# Designing a minibinder against a bacterial OsmC family peroxiredoxin

The target is a bacterial OsmC family peroxiredoxin.

Target sequence: MAPNHSTTAEQHLTHPDSATTRDDGLVIVAESGVGPYGQRITTGRHVLVADEPEPAGADSGPDPYRLLLSALGACTSMTVRMYAERKSWPLEHVTVSLRHERVPVADRTEGGPGDHITREIRLTGDLSPEQRQRLIDIAEKCPVHRTLTSPTHITTTSAPEHRHDEPHP

Starting binder sequence: NLKKIIKRAKELIEEAENPESDEELAEEIEEFFDIFEQFDFHDDHHHHHHRRREREREREELEDELDDLLIKLMQLYMRLL

Structure prediction before any mutation:
């Protein structure tokens, strides 16, 4: 006499492998749980943080516009370094200082930009005045500079969630 | 001679759109950088006596074009690494 067995076969169709680690340039920004606005940023093997200053945030990282300036500054410094290296110019150190401000409405040309970024580049080394000026000119050729001064296309989508949604009137 | 270097840079950029191999392209770009460094070294020594305003303006335009191409090649090369 064999007892009844009820077995349910389950199919597992969509388990993503946790081993996919290819760096495709993805940047993931997720809430960190630090205060109301803390963010944890992961990209490749790198981790950054962002936040807002007190009293609105917890000041656990730079605000979003400072991250934007940081990207421009890093791109500027790296481009200047690479160019000097290819020219075999004796560039010792690069420091880039940046600020962002909104252009007051009274000063804005019709259809002109509403934001102004100032960038100051300090170069040390036994460089001639002509070499220094060329490195300053080269800074404007960096890719992030070009992206910020050109129209950019941004597409927004939503990812699936566990909630049903929105038919609505 | 400057025009030849510019032409080579343009060829490498065009090749990068559909390279036969990333390794070959990277080596060609490295060879280009070596040529570029030798060219700049020679330009620092002994100015030519023949100076015309048209030739000076043309050279400045070509050098600016080469700078644009060089930065683009450096970006391509970094992607190949």
């Amino acid at each position: 006499m064999a007892p009844n067995h009820s077995t349910t076969a389950e199919q597992h169709l969509t388990h993503p492998d946790s081993a996919t680690t290819r760096d495709d340039g993805l940047v993931i920004v997720a809430e960190s749980g630090v205060g109301p606005y803390g963010q944890r940023i992961t990209t490749g093997r790198h981790v950054l943080v962002a936040d807002e200053p007190e009293p609105a945030g917890a000041d656990s990282g730079p605000d979003p516009y400072r991250l934007l300036l940081s990207a421009l500054g890093a791109c500027t410094s790296m481009t200047v370094r690479m160019y000097a290296e290819r020219k075999s110019w004796p560039l010792e150190h690069v420091t880039v200082s940046l600020r962002h401000e909104r252009v007051p409405v009274a000063d804005r040309t019709e259809g002109g930009p509403g934001d102004h970024i100032t960038r100051e580049i300090r170069l040390t080394g036994d460089l001639s005045p002509e070499q220094r000026q060329r490195l300053i000119d080269i800074a404007e050729k960096c890719p992030v500079h070009r992206t910020l001064t050109s129209p950019t296309h941004i597409t927004t989508t939503s990812a699936p969630e566990h909630r049903h949604d929105e038919p609505h009137p | 001679n400057l025009k030849k270097i510019i032409k080579r840079a343009k060829e490498l950029i065009e090749e990068a759109e559909n390279p036969e191999s990333d390794e070959e392209l990277a080596e060609e770009i490295e060879e280009f950088f070596d040529i570029f460094e030798q060219f700049d070294f020679h330009d620092d020594h002994h100015h030519h006596h023949h100076r015309r305003r048209e030739r000076e303006r043309e050279r400045e335009e070509l050098e600016d074009e080469l700078d644009d191409l060089l930065i683009k090649l450096m970006q391509l090369y970094m992607r190949l690494l």

All structures and binding effects here are computed rather than measured, so experiments could tell a different story.

## Binder helices 2 and 4

Round 1 makes the edit Phe36Glu in binder helix 2, where the phenylalanine rests against target Arg86 and Lys87. The edit is predicted to be neutral, and the starting design remains the parent sequence. Glu36 forms salt bridges with both basic residues, and the backbone of binder Phe33 gains a hydrogen bond to Arg86, but binder Leu70 loses touch with target Tyr83. The new polar interactions probably just offset the lost packing.

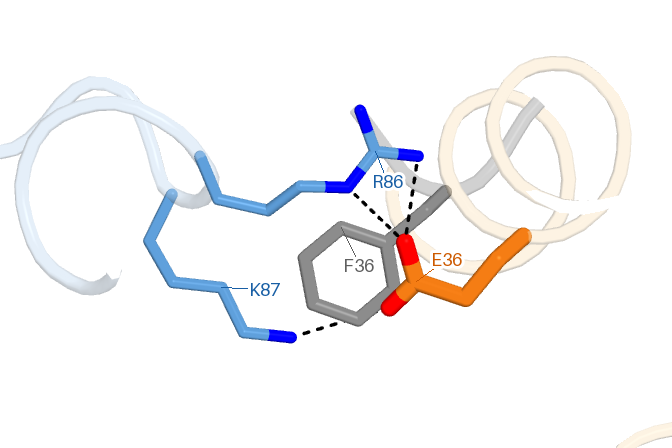
Phe36Glu beside target Arg86 and Lys87, with the old side chain in gray, the new one in orange and target residues in blue. Each close-up shows one of several predicted models, with close polar atoms joined by dashes; the description keeps to bonds found in a majority of the models.

Round 2 tries Ile71Asp in binder helix 4. The isoleucine nestles among target Thr79, Ile138 and Lys141. Computed binding goes down, and the edit is dropped. The variant has no reliable placement on the target, so its contacts cannot be read. A likely explanation is that aspartate removes a hydrophobic surface and must shed water to enter a largely nonpolar site.

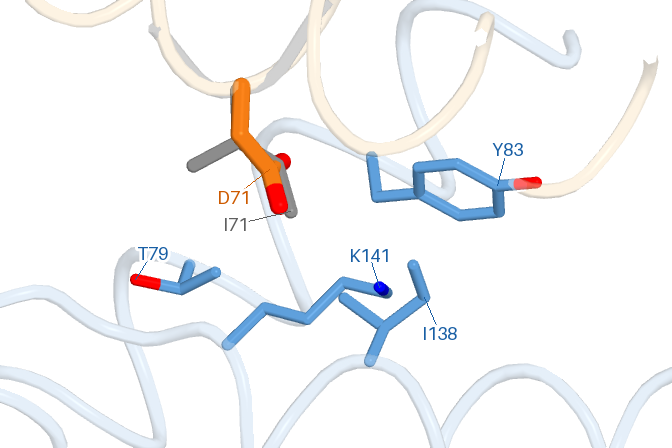
Ile71Asp overlaid on the parent's pose, with target Thr79, Tyr83, Ile138 and Lys141.

Round 3 tests Phe36Tyr, again replacing the ring that lies against target Arg86 and Lys87. This edit is predicted to be beneficial, and Tyr36 enters the parent sequence. The tyrosine preserves the packing and adds a hydrogen bond to Lys87, while binder Asp64 picks up a salt bridge to target Arg134. Arginine and lysine have long nonpolar stems and charged tips. Tyrosine may suit them because it offers both a ring and a polar group, whereas phenylalanine and glutamate each offer only one of these.

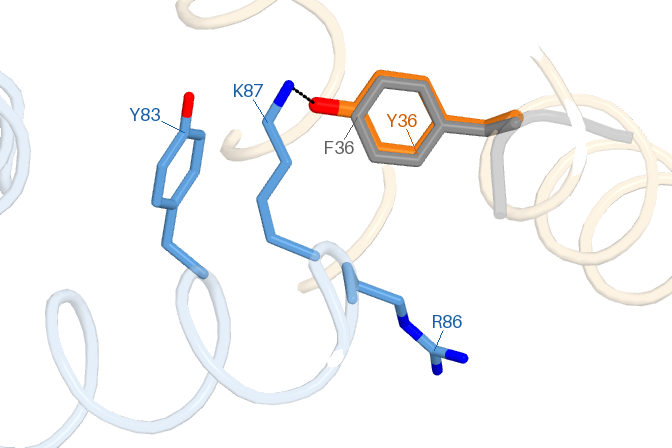
Phe36Tyr with target Tyr83, Arg86 and Lys87.

In round 4 the edit is Asp67Tyr, in helix 4. The aspartate hydrogen-bonds to target Tyr83, forms a salt bridge with Arg134, and sits against Tyr83, Ile138 and Lys141. The predicted effect is strongly negative, so Asp67 stays. No dependable pose emerges for the variant. Presumably a bulky, uncharged ring both breaks the salt bridge and crowds a space that fits a short acid.

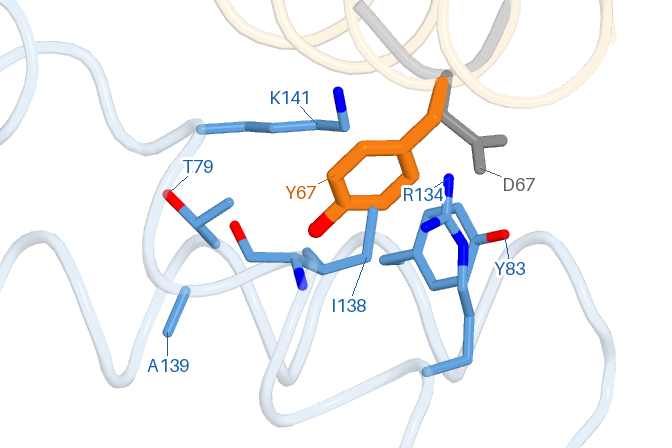
Asp67Tyr overlaid on the parent's pose, with target Thr79, Tyr83, Arg134, Ile138, Ala139 and Lys141.

## Helix 4 near target Pro143 and Arg146

Round 5 introduces Gln75Trp where the binder's glutamine touches only target Pro143. Computed binding goes up sharply, and Trp75 joins Tyr36 in the parent sequence. The tryptophan retains Pro143, reaches target Met78 and Met82, and hydrogen-bonds to target Thr79. Binder Met74 also comes into contact with target Tyr83. The large indole ring seems to cover a hydrophobic patch that glutamine leaves mostly unused, while its NH group can serve a polar neighbor.

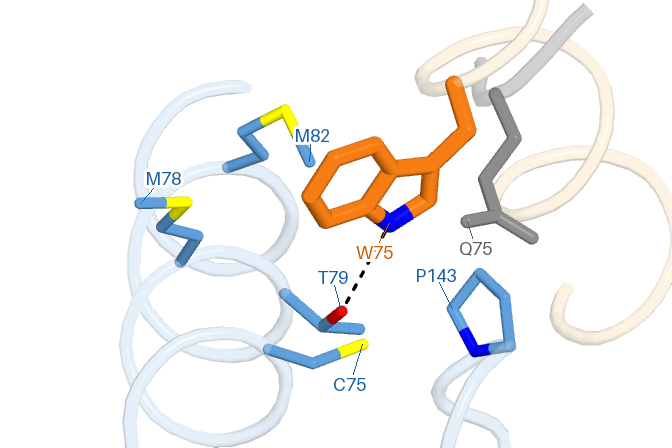
Gln75Trp with target Cys75, Met78, Thr79, Met82 and Pro143.

Round 6 makes Lys72Gln, replacing a binder lysine whose positive charge lies near that of target Arg146. The edit is expected to hurt and is not carried forward. Gln72 makes no lasting contact with the target. Removing a possible repulsion would ordinarily look attractive, and the contacts do not explain this result.

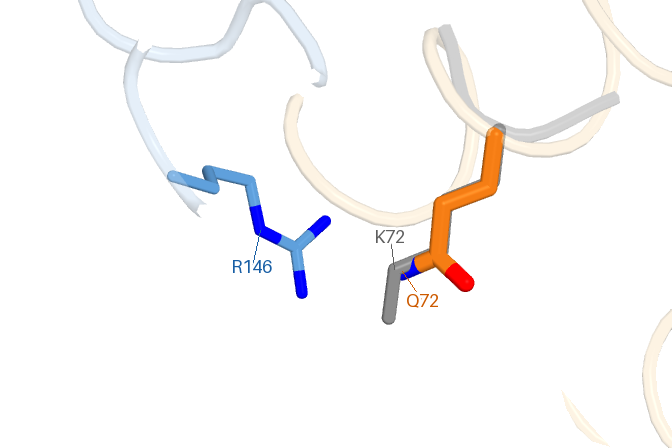
Lys72Gln near target Arg146.

## Target Arg86 and the edges of the interface

Round 7 shortens an acid in binder helix 2 with Glu37Asp. The glutamate forms a salt bridge with target Arg86. The predicted effect is positive, so the parent sequence now carries Tyr36, Asp37 and Trp75. Aspartate makes the same salt bridge, and the contacts alone do not account for the gain. One possibility is that the shorter side chain gives up less freedom of movement when it pairs with the arginine.

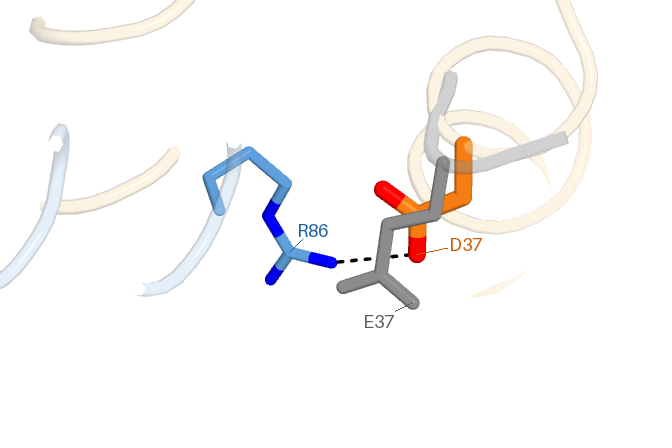
Glu37Asp beside target Arg86.

Round 8 tests Arg79His in binder helix 4, where the arginine has no consistent partner on the target. The edit is predicted to be harmless, with no gain, and the parent sequence is unchanged. Histidine finds no regular partner either, which suggests that this position contributes little to the interface.

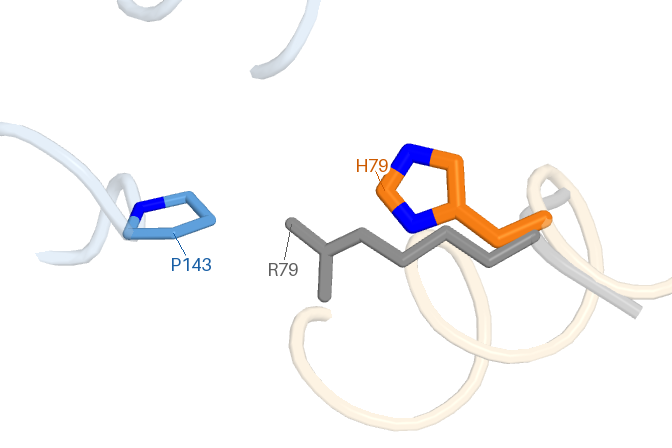
Binder edit Arg79His, shown with target Pro143.

Round 9 applies Asp37Val to the binder aspartate paired with target Arg86. This is predicted to be deleterious, and Asp37 is retained. Valine only grazes Arg86, and the binder shifts on the target. Binder Tyr36 and Leu70 lose contact with Arg86, and binder Asp64 loses its salt bridge to target Arg134. Binder Asp40 now meets target Lys87 and forms a salt bridge with it, apparently too little to compensate. An acid at position 37 may therefore help hold the wider interface in register.

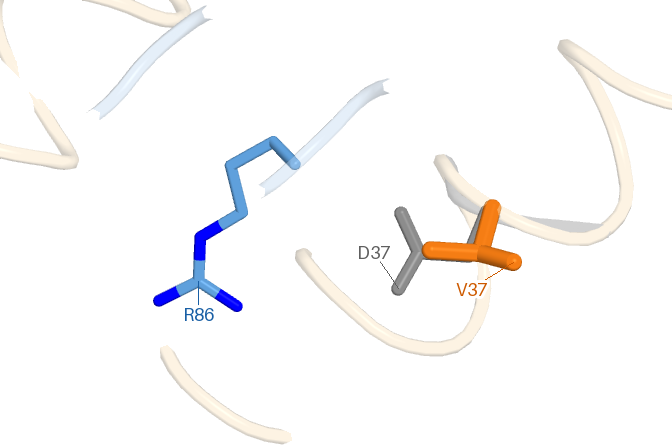
Asp37Val beside target Arg86, with the parent overlaid on the variant's pose.

Round 10 brings Phe41Asp to binder helix 3, where the phenylalanine just brushes target Lys87. Computed binding stays about level, and the edit is left out. Asp41 does not engage the target consistently, although neighboring binder Asp40 gains packing and a salt bridge with Lys87. The ring's marginal contact seems to be expendable.

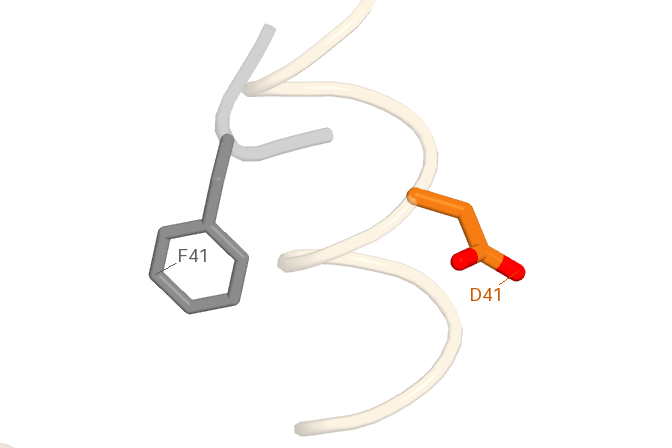
Phe41Asp with the parent overlaid on the variant's pose and no target residue near enough to draw.

Round 11 tries Asp37Thr, another replacement for the binder acid that bridges to target Arg86. The edit is predicted to be harmful and is discarded. Like valine, threonine makes only glancing contact with Arg86. Both acids outperforming or matching these residues would point to charge, and for aspartate the direct comparison is clear: a hydroxyl does not appear to stand in for its carboxylate. Valine and threonine also branch close to the backbone, which tends to be unfavorable in a helix.

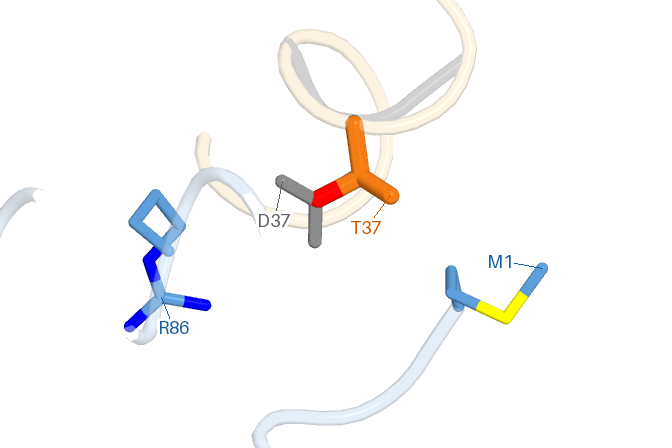
Asp37Thr with target Met1 and Arg86, the parent overlaid on the variant's pose.

## Target Met82, Arg86 and the surrounding surface

Round 12 makes Met74Lys in binder helix 4. In the current parent sequence, this methionine lies against target Met82 and Arg86. The edit is expected to hurt badly, so Met74 stays. Lysine still reaches Met82 but brings a positive charge close to Arg86. Binder Tyr36 also loses its packing against target Lys87, as does binder Leu70 against target Tyr83. Repulsion, together with the cost of placing a charge in a hydrophobic patch, probably loosens the surrounding interface.

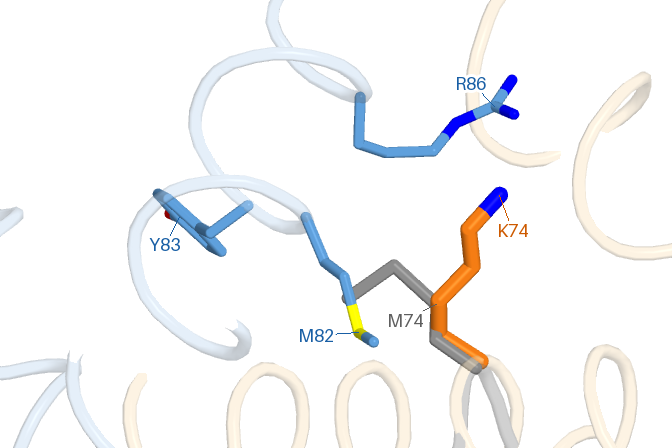
Met74Lys with target Met82, Tyr83 and Arg86.

Round 13 repeats Lys72Gln, this time in a parent sequence containing Asp37. The binder lysine still sits near the positively charged target Arg146. Here the edit is predicted to be neutral, and Lys72 is kept. Glutamine again has no stable target partner. The contacts do not show why the outcome differs from round 6, but neither round supports the idea that removing this charge helps.

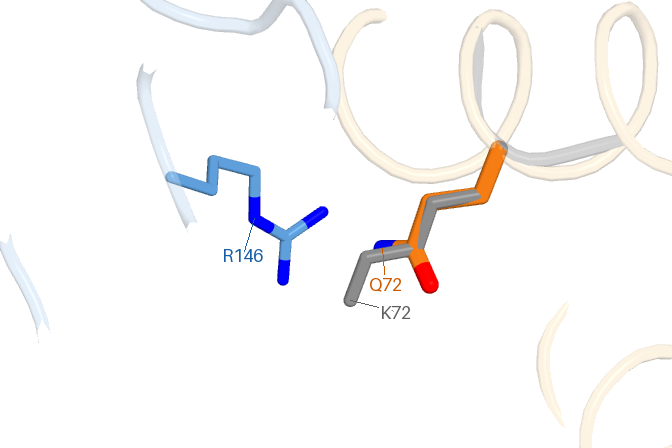
Lys72Gln near target Arg146, with the parent overlaid on the variant's pose.

Round 14 lengthens an acid in binder helix 3 with Asp44Glu. The aspartate makes no persistent contact with the target. Computed binding is essentially unchanged, and the parent sequence stands. Glutamate also stays clear of the target, so side-chain length probably matters little this far out.

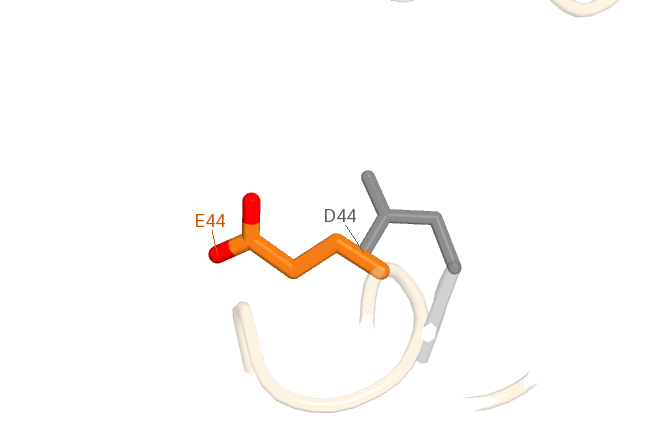
Asp44Glu, with no target residue near enough to draw.

Round 15 tests Phe33Lys in binder helix 2, where the ring leans on target Arg86. The predicted effect is negative, and Phe33 remains. Lysine still touches Arg86 but sets one positive charge beside another. As at position 74, repulsion is a likely cause, here compounded by the loss of an aromatic surface suited to arginine.

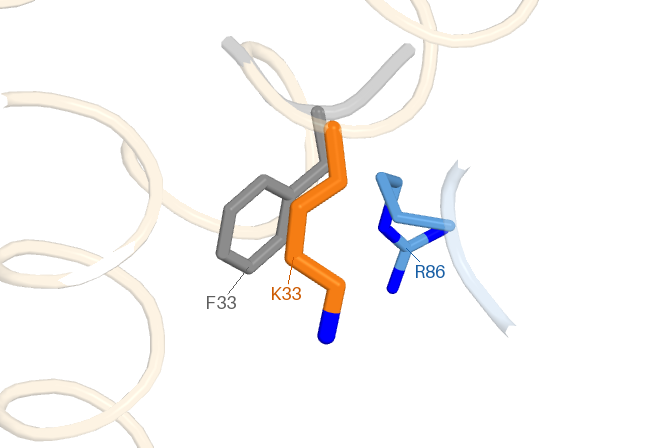
Phe33Lys beside target Arg86.

## The whole interface

The best design overall is Phe36Tyr/Glu37Asp/Gln75Trp. Its predicted binding is far better than that of the starting design, and its interface is modelled with confidence.

Final binder sequence: NLKKIIKRAKELIEEAENPESDEELAEEIEEFFDIYDQFDFHDDHHHHHHRRREREREREELEDELDDLLIKLMWLYMRLL

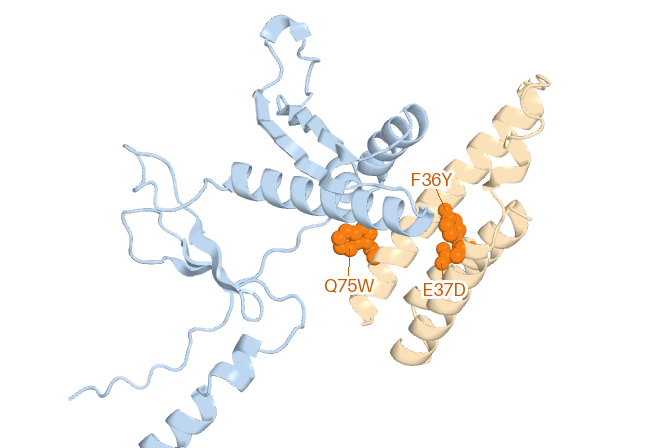
The final complex, with the target in pale blue, the binder in pale orange and the side chains that differ from the start as orange spheres.

The predictions favor a binder that covers the target's hydrophobic helical surface and meets the surrounding basic residues with acids and aromatic rings. On binder helix 4, this means tryptophan at position 75, spanning target Met78, Met82 and Pro143 and hydrogen-bonding to Thr79. It also means nonpolar side chains at binder positions 71 and 74, and a short acid at 67 facing target Tyr83 and Arg134. Binder Asp64, Asp68, Leu70 and Met78 add modelled contacts but were not varied.

On binder helix 2, the predictions favor phenylalanine at 33, tyrosine at 36 and aspartate at 37, gathered around target Arg86 and Lys87. They disfavor positive charge beside Arg86, an acid at binder position 71, a bulky ring at 67 and uncharged replacements at 37. Binder positions 41, 44 and 79 tolerate the edits tried, while neutralizing Lys72 brings no predicted gain.